The binder covers a patch of a RelE/StbE family toxin from Candidatus Taylorbacteria where strands, loops and short helical stretches meet, mixing aromatic and charged side chains. Structures and binding outcomes here all come from modelling the interface, and none is measured.

The target sequence is: MIQKKAAKQQAIFSRNPFHPSLNSEEIAPKERAIWTFRVDRKYRIAFRFVDGRTVLLLTVGPHDWIYKLFR

The starting nanobody is: EVQLVESGGGLVQAGGSLRLSCAASGSISSVIVRRWYRQAPGKQRELVASIYRSGSTYYVDSVKGRFTISRDNAENTLYLQMNSLKPEDTAVYYCWDLRNNEGTFDYWGQGTQVTVSS

In silico complex, binder last:
């Protein structure tokens, strides 16, 4: 179930990282420049912008767990 | 192609104020977040302040209460009001945009020098 939802959202992400359905947001602390996008109500994928054209996907997990991981 | 040009830097005594400006080209509708960074001699570039599309702002602890980021979307201009300046604020200040453009996500200005004398 989560794998199918993640694949769907990653396909949207690859076309437009700021597509409204992704709810992309940068998480605190803002100095780390870590972003997440939504997979479903509970799960997000963490990513960062590397160069002006490249995005690196970092991990997937529950919303609160991701925030703690990058604190 | 988006171009960012900073201005307003200069020499100021401690306790003084400066206002930096960053003129941007391109459509403001593509902007996701705009920031000021700074780089002091011999140090890594560091975040100073951010303003998001929503208008929400963020400041690093060392500048909270002294610096204010703002924008004028009609003029496509980003500002940094710097009050109560300290010698440790001496740096080259850069504006930076993250944009939802095809091809290139981020854009940097060339920087403006701020020097705070004691």
């Amino acid at each position: 179930m989560i794998q199918k939802k993640a694949a769907k959202q990653q396909a949207i992400f690859s076309r437009n990282p700021f597509h409204p359905s992704l709810n992309s947001e940068e998480i605190a602390p803002k100095e780390r420049a870590i972003w997440t996008f939504r997979v479903d109500r509970k799960y997000r994928i963490a990513f960062r912008f590397v160069d002006g054209r490249t995005v690196l996907l970092l991990t997937v997990g529950p919303h609160d767990w991701i925030y703690k991981l990058f604190r | 192609e988006v171009q960012l040009v900073e201005s307003g830097g200069g020499l100021v005594q401690a306790g003084g104020s400066l206002r930096l400006s960053c003129a941007a080209s391109g459509s403001i509708s593509s902007v996701i977040v705009r920031r000021w960074y700074r780089q002091a001699p011999g140090k890594q570039r560091e975040l100073v302040a951010s303003i998001y599309r929503s208008g929400s702002t963020y400041y690093v602890d060392s500048v909270k209460g002294r610096f204010t980021i703002s924008r004028d979307n009609a003029e496509n201009t980003l500002y940094l009001q710097m009050n109560s300046l300290k010698p440790e604020d001496t740096a080259v200040y850069y504006c930076w945009d993250l944009r939802n453009n095809e091809g290139t996500f981020d854009y940097w200005g060339q920087g403006t020098q701020v020097t705070v004398s004691s």

Numbering runs sequentially along each chain, rather than by an antibody scheme, and every mutation is in the binder. The target patch includes F13 to F18, E26, K30, E31, W35 and the stretch from F49 to V55. The starting design, initially the best design so far, cannot be placed on it reliably.

The first mutant combines I to Y at position 32, in CDR1, with F to R at position 105, in CDR3. Neither original residue has assignable contacts. Predicted affinity falls, and the placement stays too uncertain to show why.

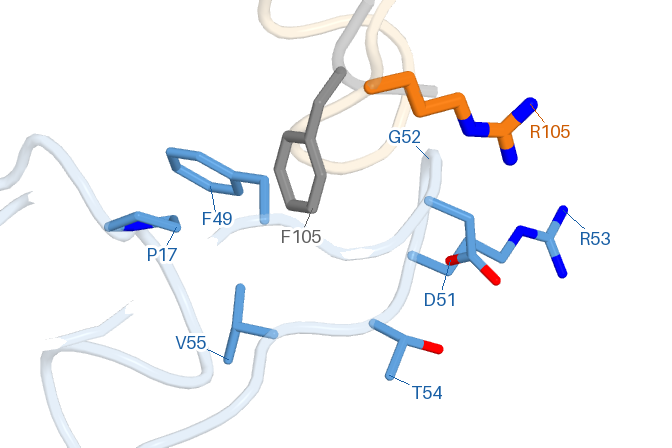
F to R at position 105 near target P17, F49 and R53, with the old side chain gray, the new one orange and target residues blue, as in all close-ups. In every panel, a dashed line is a polar contact in that particular model; some don't hold up in repeat predictions, and the text doesn't count them.

The next pairs L to I at position 98 with F to I at position 105, both in CDR3 and without known partners. It ranks lower than the start. Both sites stay hydrophobic, so shape or size may matter, but there is no dependable pose to check.

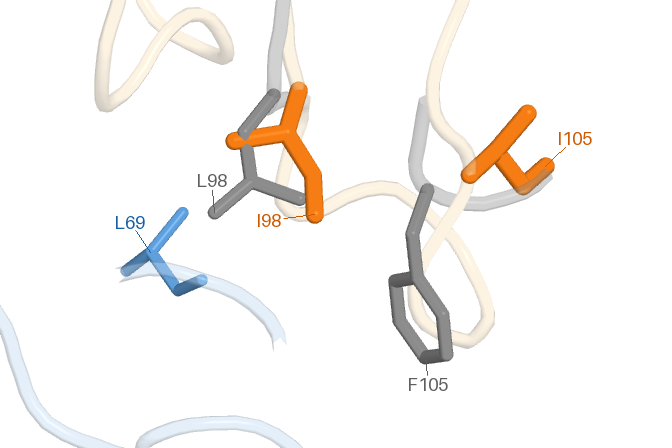
L to I at position 98 and F to I at position 105 with target L69, the old binder laid onto the new pose.

L to G at position 98 removes that side chain altogether. The predicted effect is negative. The binding mode remains unresolved, though glycine plausibly costs packing and loosens the loop.

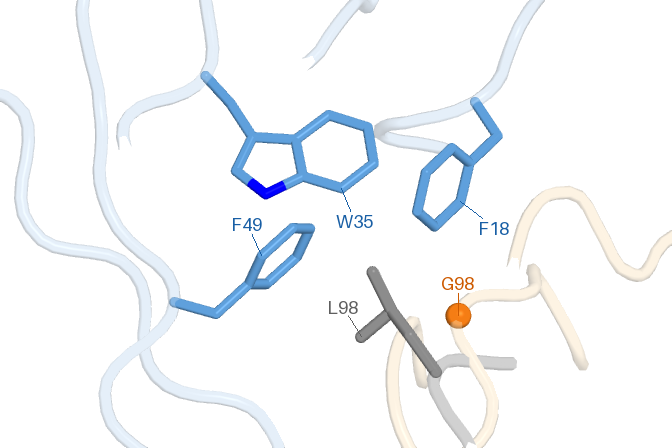
L to G at position 98 near target F18, W35 and F49.

F to H at position 105 substitutes a smaller, more polar ring. Predicted binding is weaker, again without interpretable contacts.

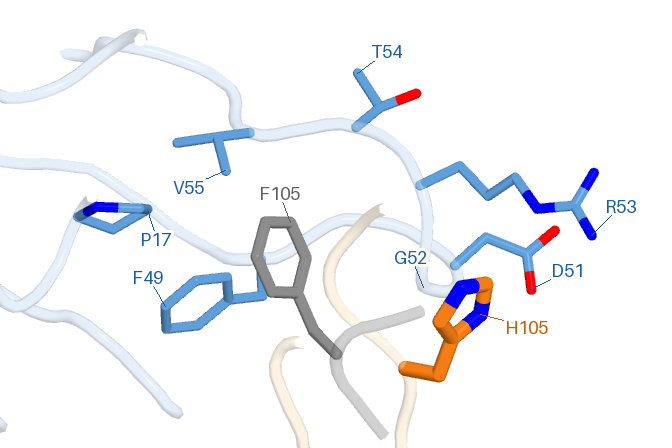
F to H at position 105 near target P17, F49 and R53.

F to K at position 105 introduces a flexible, positive side chain. This is predicted to be harmful. No pose settles, but the substitutions so far suggest that this position prefers a large hydrophobic ring.

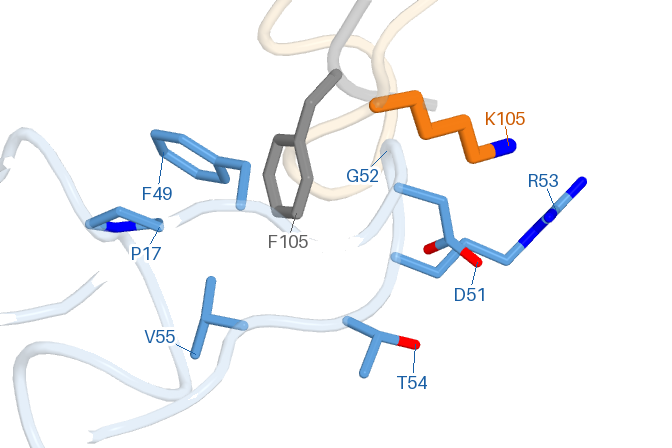
F to K at position 105 near target P17, F49 and R53.

D to T at position 106 replaces a CDR3 acid whose partners are likewise unknown. Predicted affinity rises, and this mutant becomes the best design so far. The binder now has a defined pose, with its T106 grazing target F49, D51 and G52. Removing a negative charge beside D51 probably relieves repulsion.

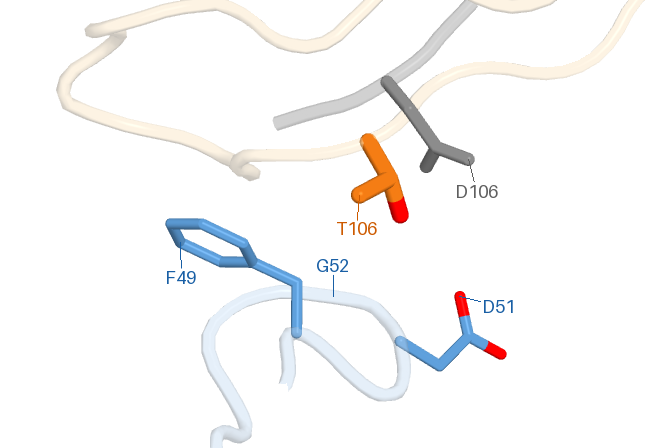
D to T at position 106 near target F49, D51 and G52.

On this new background, I to L at position 32 accompanies N to G at position 100. Both original residues rest against target F18, and the asparagine also hydrogen bonds to target N16. The mutant ranks lower, and its pose becomes uncertain. Glycine cannot supply that side chain's contacts, although the leucine may share responsibility.

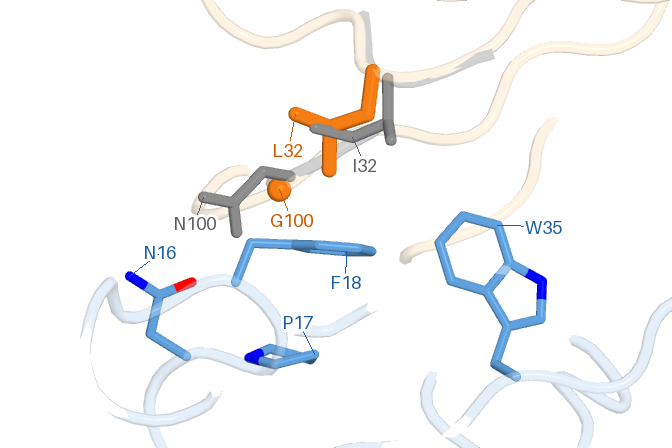
I to L at position 32 and N to G at position 100 near target N16, P17, F18 and W35.

R to Y at position 99 alters a CDR3 residue with no persistent target contact. Predicted binding is essentially unchanged, and the mutation is not kept. The tyrosine only brushes target F18. Binder T106 gains hydrogen bonds to target G52, but contacts with target W35 and R53 are lost elsewhere, perhaps offsetting them.

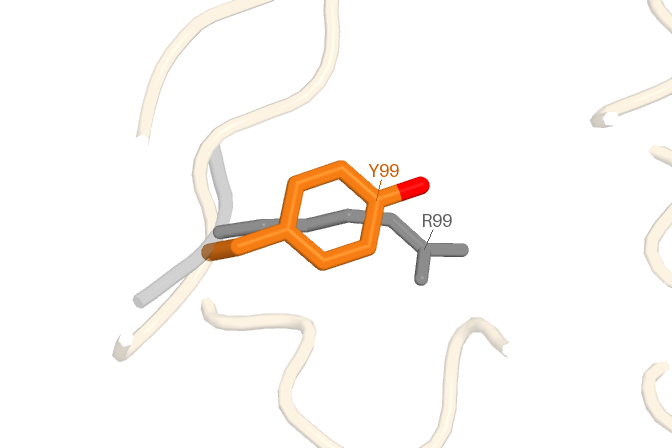
R to Y at position 99, with no target residue close enough to draw.

G to T at position 103 is combined with F to W at position 105. The glycine lightly touches target R53, while the phenylalanine lies against target P17, F49, R53 and V55 and forms a backbone hydrogen bond with G52. The pair is predicted to be harmless but brings no gain, so it is not retained. Both new residues keep the same partners, suggesting room for a larger ring.

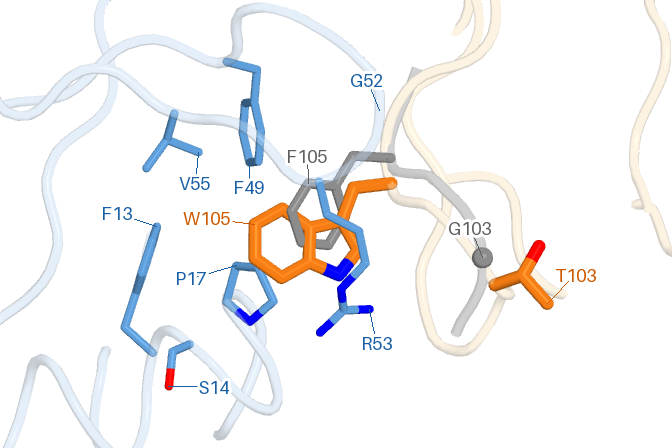
G to T at position 103 and F to W at position 105 near target P17, F49, R53 and V55.

R to Q at position 35 changes the CDR1 residue that forms a salt bridge with target E26. Predicted affinity falls sharply, and the binder loses its defined placement. Neutral glutamine cannot reproduce the charge pair, which appears to be an anchor.

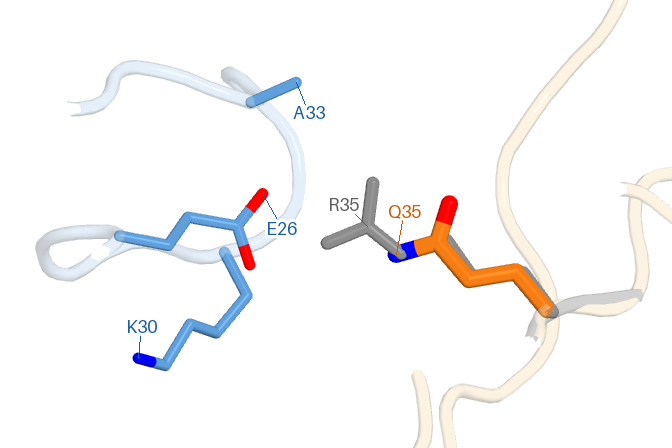
R to Q at position 35 near target E26, K30 and A33, the mutant laid onto the earlier design's pose.

Y to R at position 58, in CDR2, comes with L to Y at position 98. The original tyrosine lies along target K30 and E31 and hydrogen bonds to E31, and the leucine sits against target F18, W35 and F49. Predicted binding is much weaker, with no reliable pose. Arginine may be repelled by K30, and the new tyrosine may crowd the aromatic cluster.

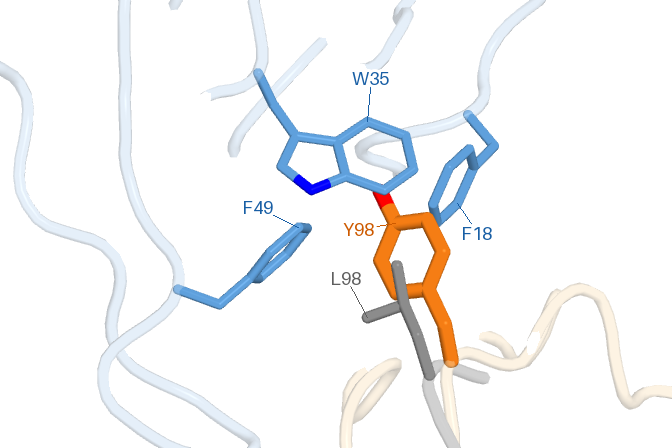
L to Y at position 98 near target F18, W35 and F49.

R to Y at position 99 and F to W at position 105 now appear together, replacing an arginine without steady contacts and the ring beside target P17, F49, R53 and V55. The predicted effect is positive, making this the best design so far. The tryptophan keeps those partners and adds target S14, the tyrosine skims F18, and binder T106 hydrogen bonds to the G52 backbone. Broader ring packing may help, but neither mutation was predicted to help in its earlier setting, so the credit belongs to the pair.

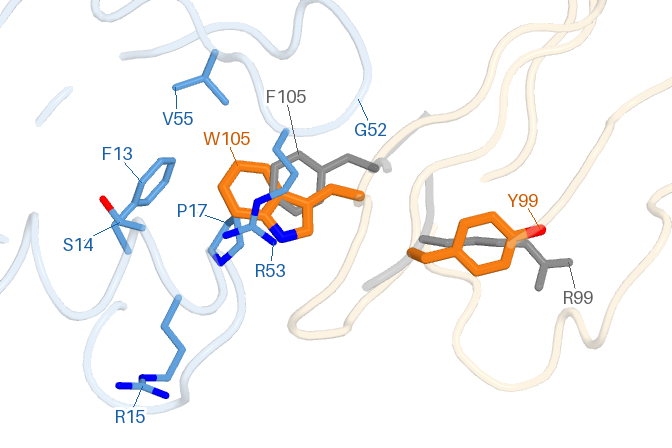
R to Y at position 99 and F to W at position 105 near target S14, P17, R53 and V55.

N to L at position 100 is paired with W to F at position 105. The asparagine engages target N16 and F18, and the tryptophan spans target S14, P17, F49, R53 and V55. This mutant ranks far lower and cannot be placed with confidence. Since phenylalanine supported a pose earlier, losing the hydrogen bond to N16 is the likelier cause.

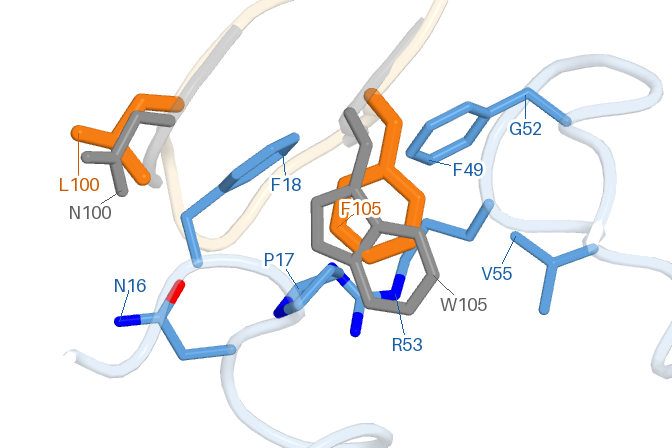
N to L at position 100 and W to F at position 105 near target N16, P17, F18 and F49.

L to D at position 98 and T to I at position 104 alter residues that contact the target's aromatic cluster and G52, respectively. The predicted effect is strongly negative, and the pose is lost. Burying an acid among rings is probably costly, though the isoleucine's part is unknown.

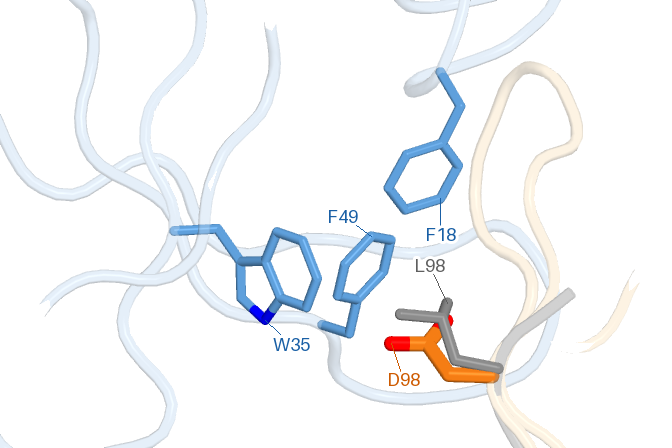
L to D at position 98 near target F18, W35 and F49, the mutant laid onto the earlier design's pose.

L to G at position 98 returns alongside N to D at position 101. The leucine meets target F18, W35 and F49, whereas the asparagine only grazes target R15 and N16. Predicted affinity drops steeply, leaving no clear pose. An unfilled hydrophobic site would explain this, consistent with the earlier glycine mutant.

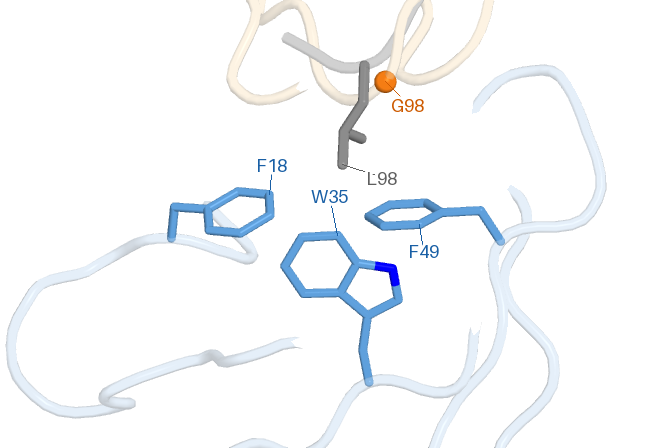
L to G at position 98 near target F18, W35 and F49.

I to V at position 32 joins W to Y at position 96, in CDR3. The isoleucine contacts target F18, and the tryptophan has marginal contact with target F49. Predicted binding is much stronger, and this becomes the best design so far. The valine reaches both F18 and W35, while the tyrosine still just touches F49. Binder W108 now rests on target D51, although binder T106 loses its F49 contact and one hydrogen bond to G52. The smaller side chains may let the surfaces settle together, but their contributions cannot be separated.

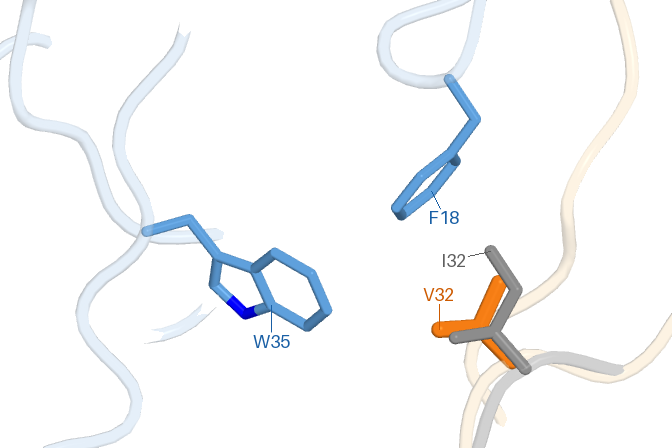
I to V at position 32 near target F18 and W35.

S to R at position 30, in CDR1, is combined with Y to D at position 52, in CDR2. The serine has no lasting contact, while the tyrosine packs against and hydrogen bonds to target E26. Predicted affinity holds level, and the pair is not adopted. Neither new residue engages the target steadily. New packing by binder L47 and V60 on target K30 and E31 may compensate.

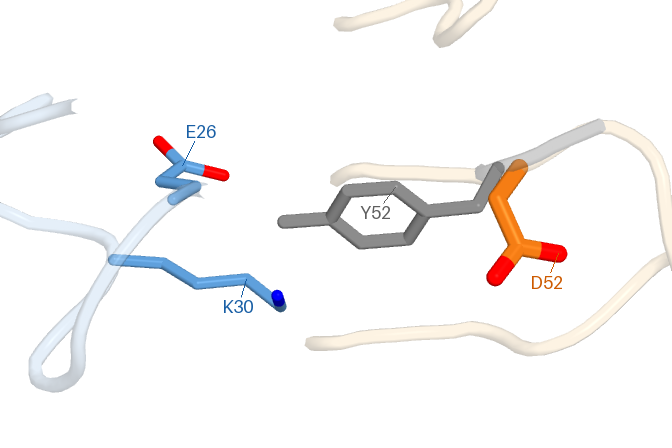
Y to D at position 52 near target E26 and K30.

Y to R at position 58 is paired with Y to S at position 96. The first tyrosine contacts target K30 and E31, and the second skirts target F49. The mutant ranks lower. Arginine loses the E31 hydrogen bond and scarcely reaches K30, and serine makes no steady contact, so either lost ring could be responsible.

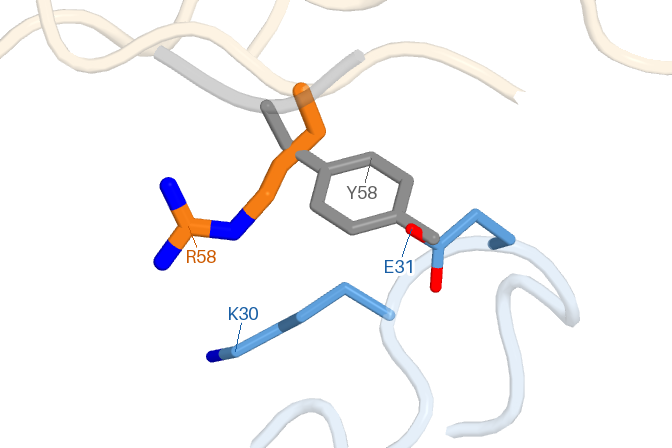
Y to R at position 58 near target K30 and E31.

The best design overall carries I to V at position 32, W to Y at position 96, R to Y at position 99, F to W at position 105 and D to T at position 106. It ranks far higher than the start and has a confidently modelled interface.

Its sequence is: EVQLVESGGGLVQAGGSLRLSCAASGSISSVVVRRWYRQAPGKQRELVASIYRSGSTYYVDSVKGRFTISRDNAENTLYLQMNSLKPEDTAVYYCYDLYNNEGTWTYWGQGTQVTVSS

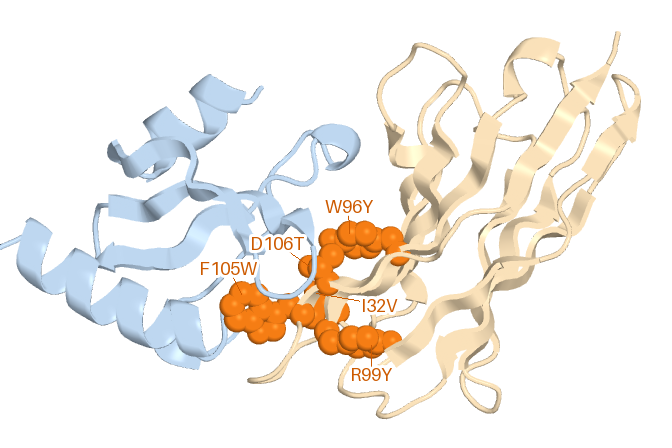
The final complex, with the target pale blue, the binder pale orange and side chains that differ from the start as orange spheres.

The predictions favor compact hydrophobic side chains against the target's aromatic cluster: leucine at binder position 98 on F18, W35 and F49, and valine at position 32, supported together with tyrosine at 96. They favor a large hydrophobic ring at position 105 against target P17, F49, R53 and V55, with the surrounding CDR3 backbone hydrogen bonding to target G52 and R53. Neutral threonine is preferred at position 106, beside target D51.

Among polar contacts, the predictions support arginine at position 35 for target E26 and, less directly, asparagine at 100 for target N16 and tyrosine at 58 for target E31. Binder positions 30 and 52 appear more tolerant. The predictions argue against an acid at 106, neutralizing position 35, small or charged residues at 105, and replacing the leucine at 98.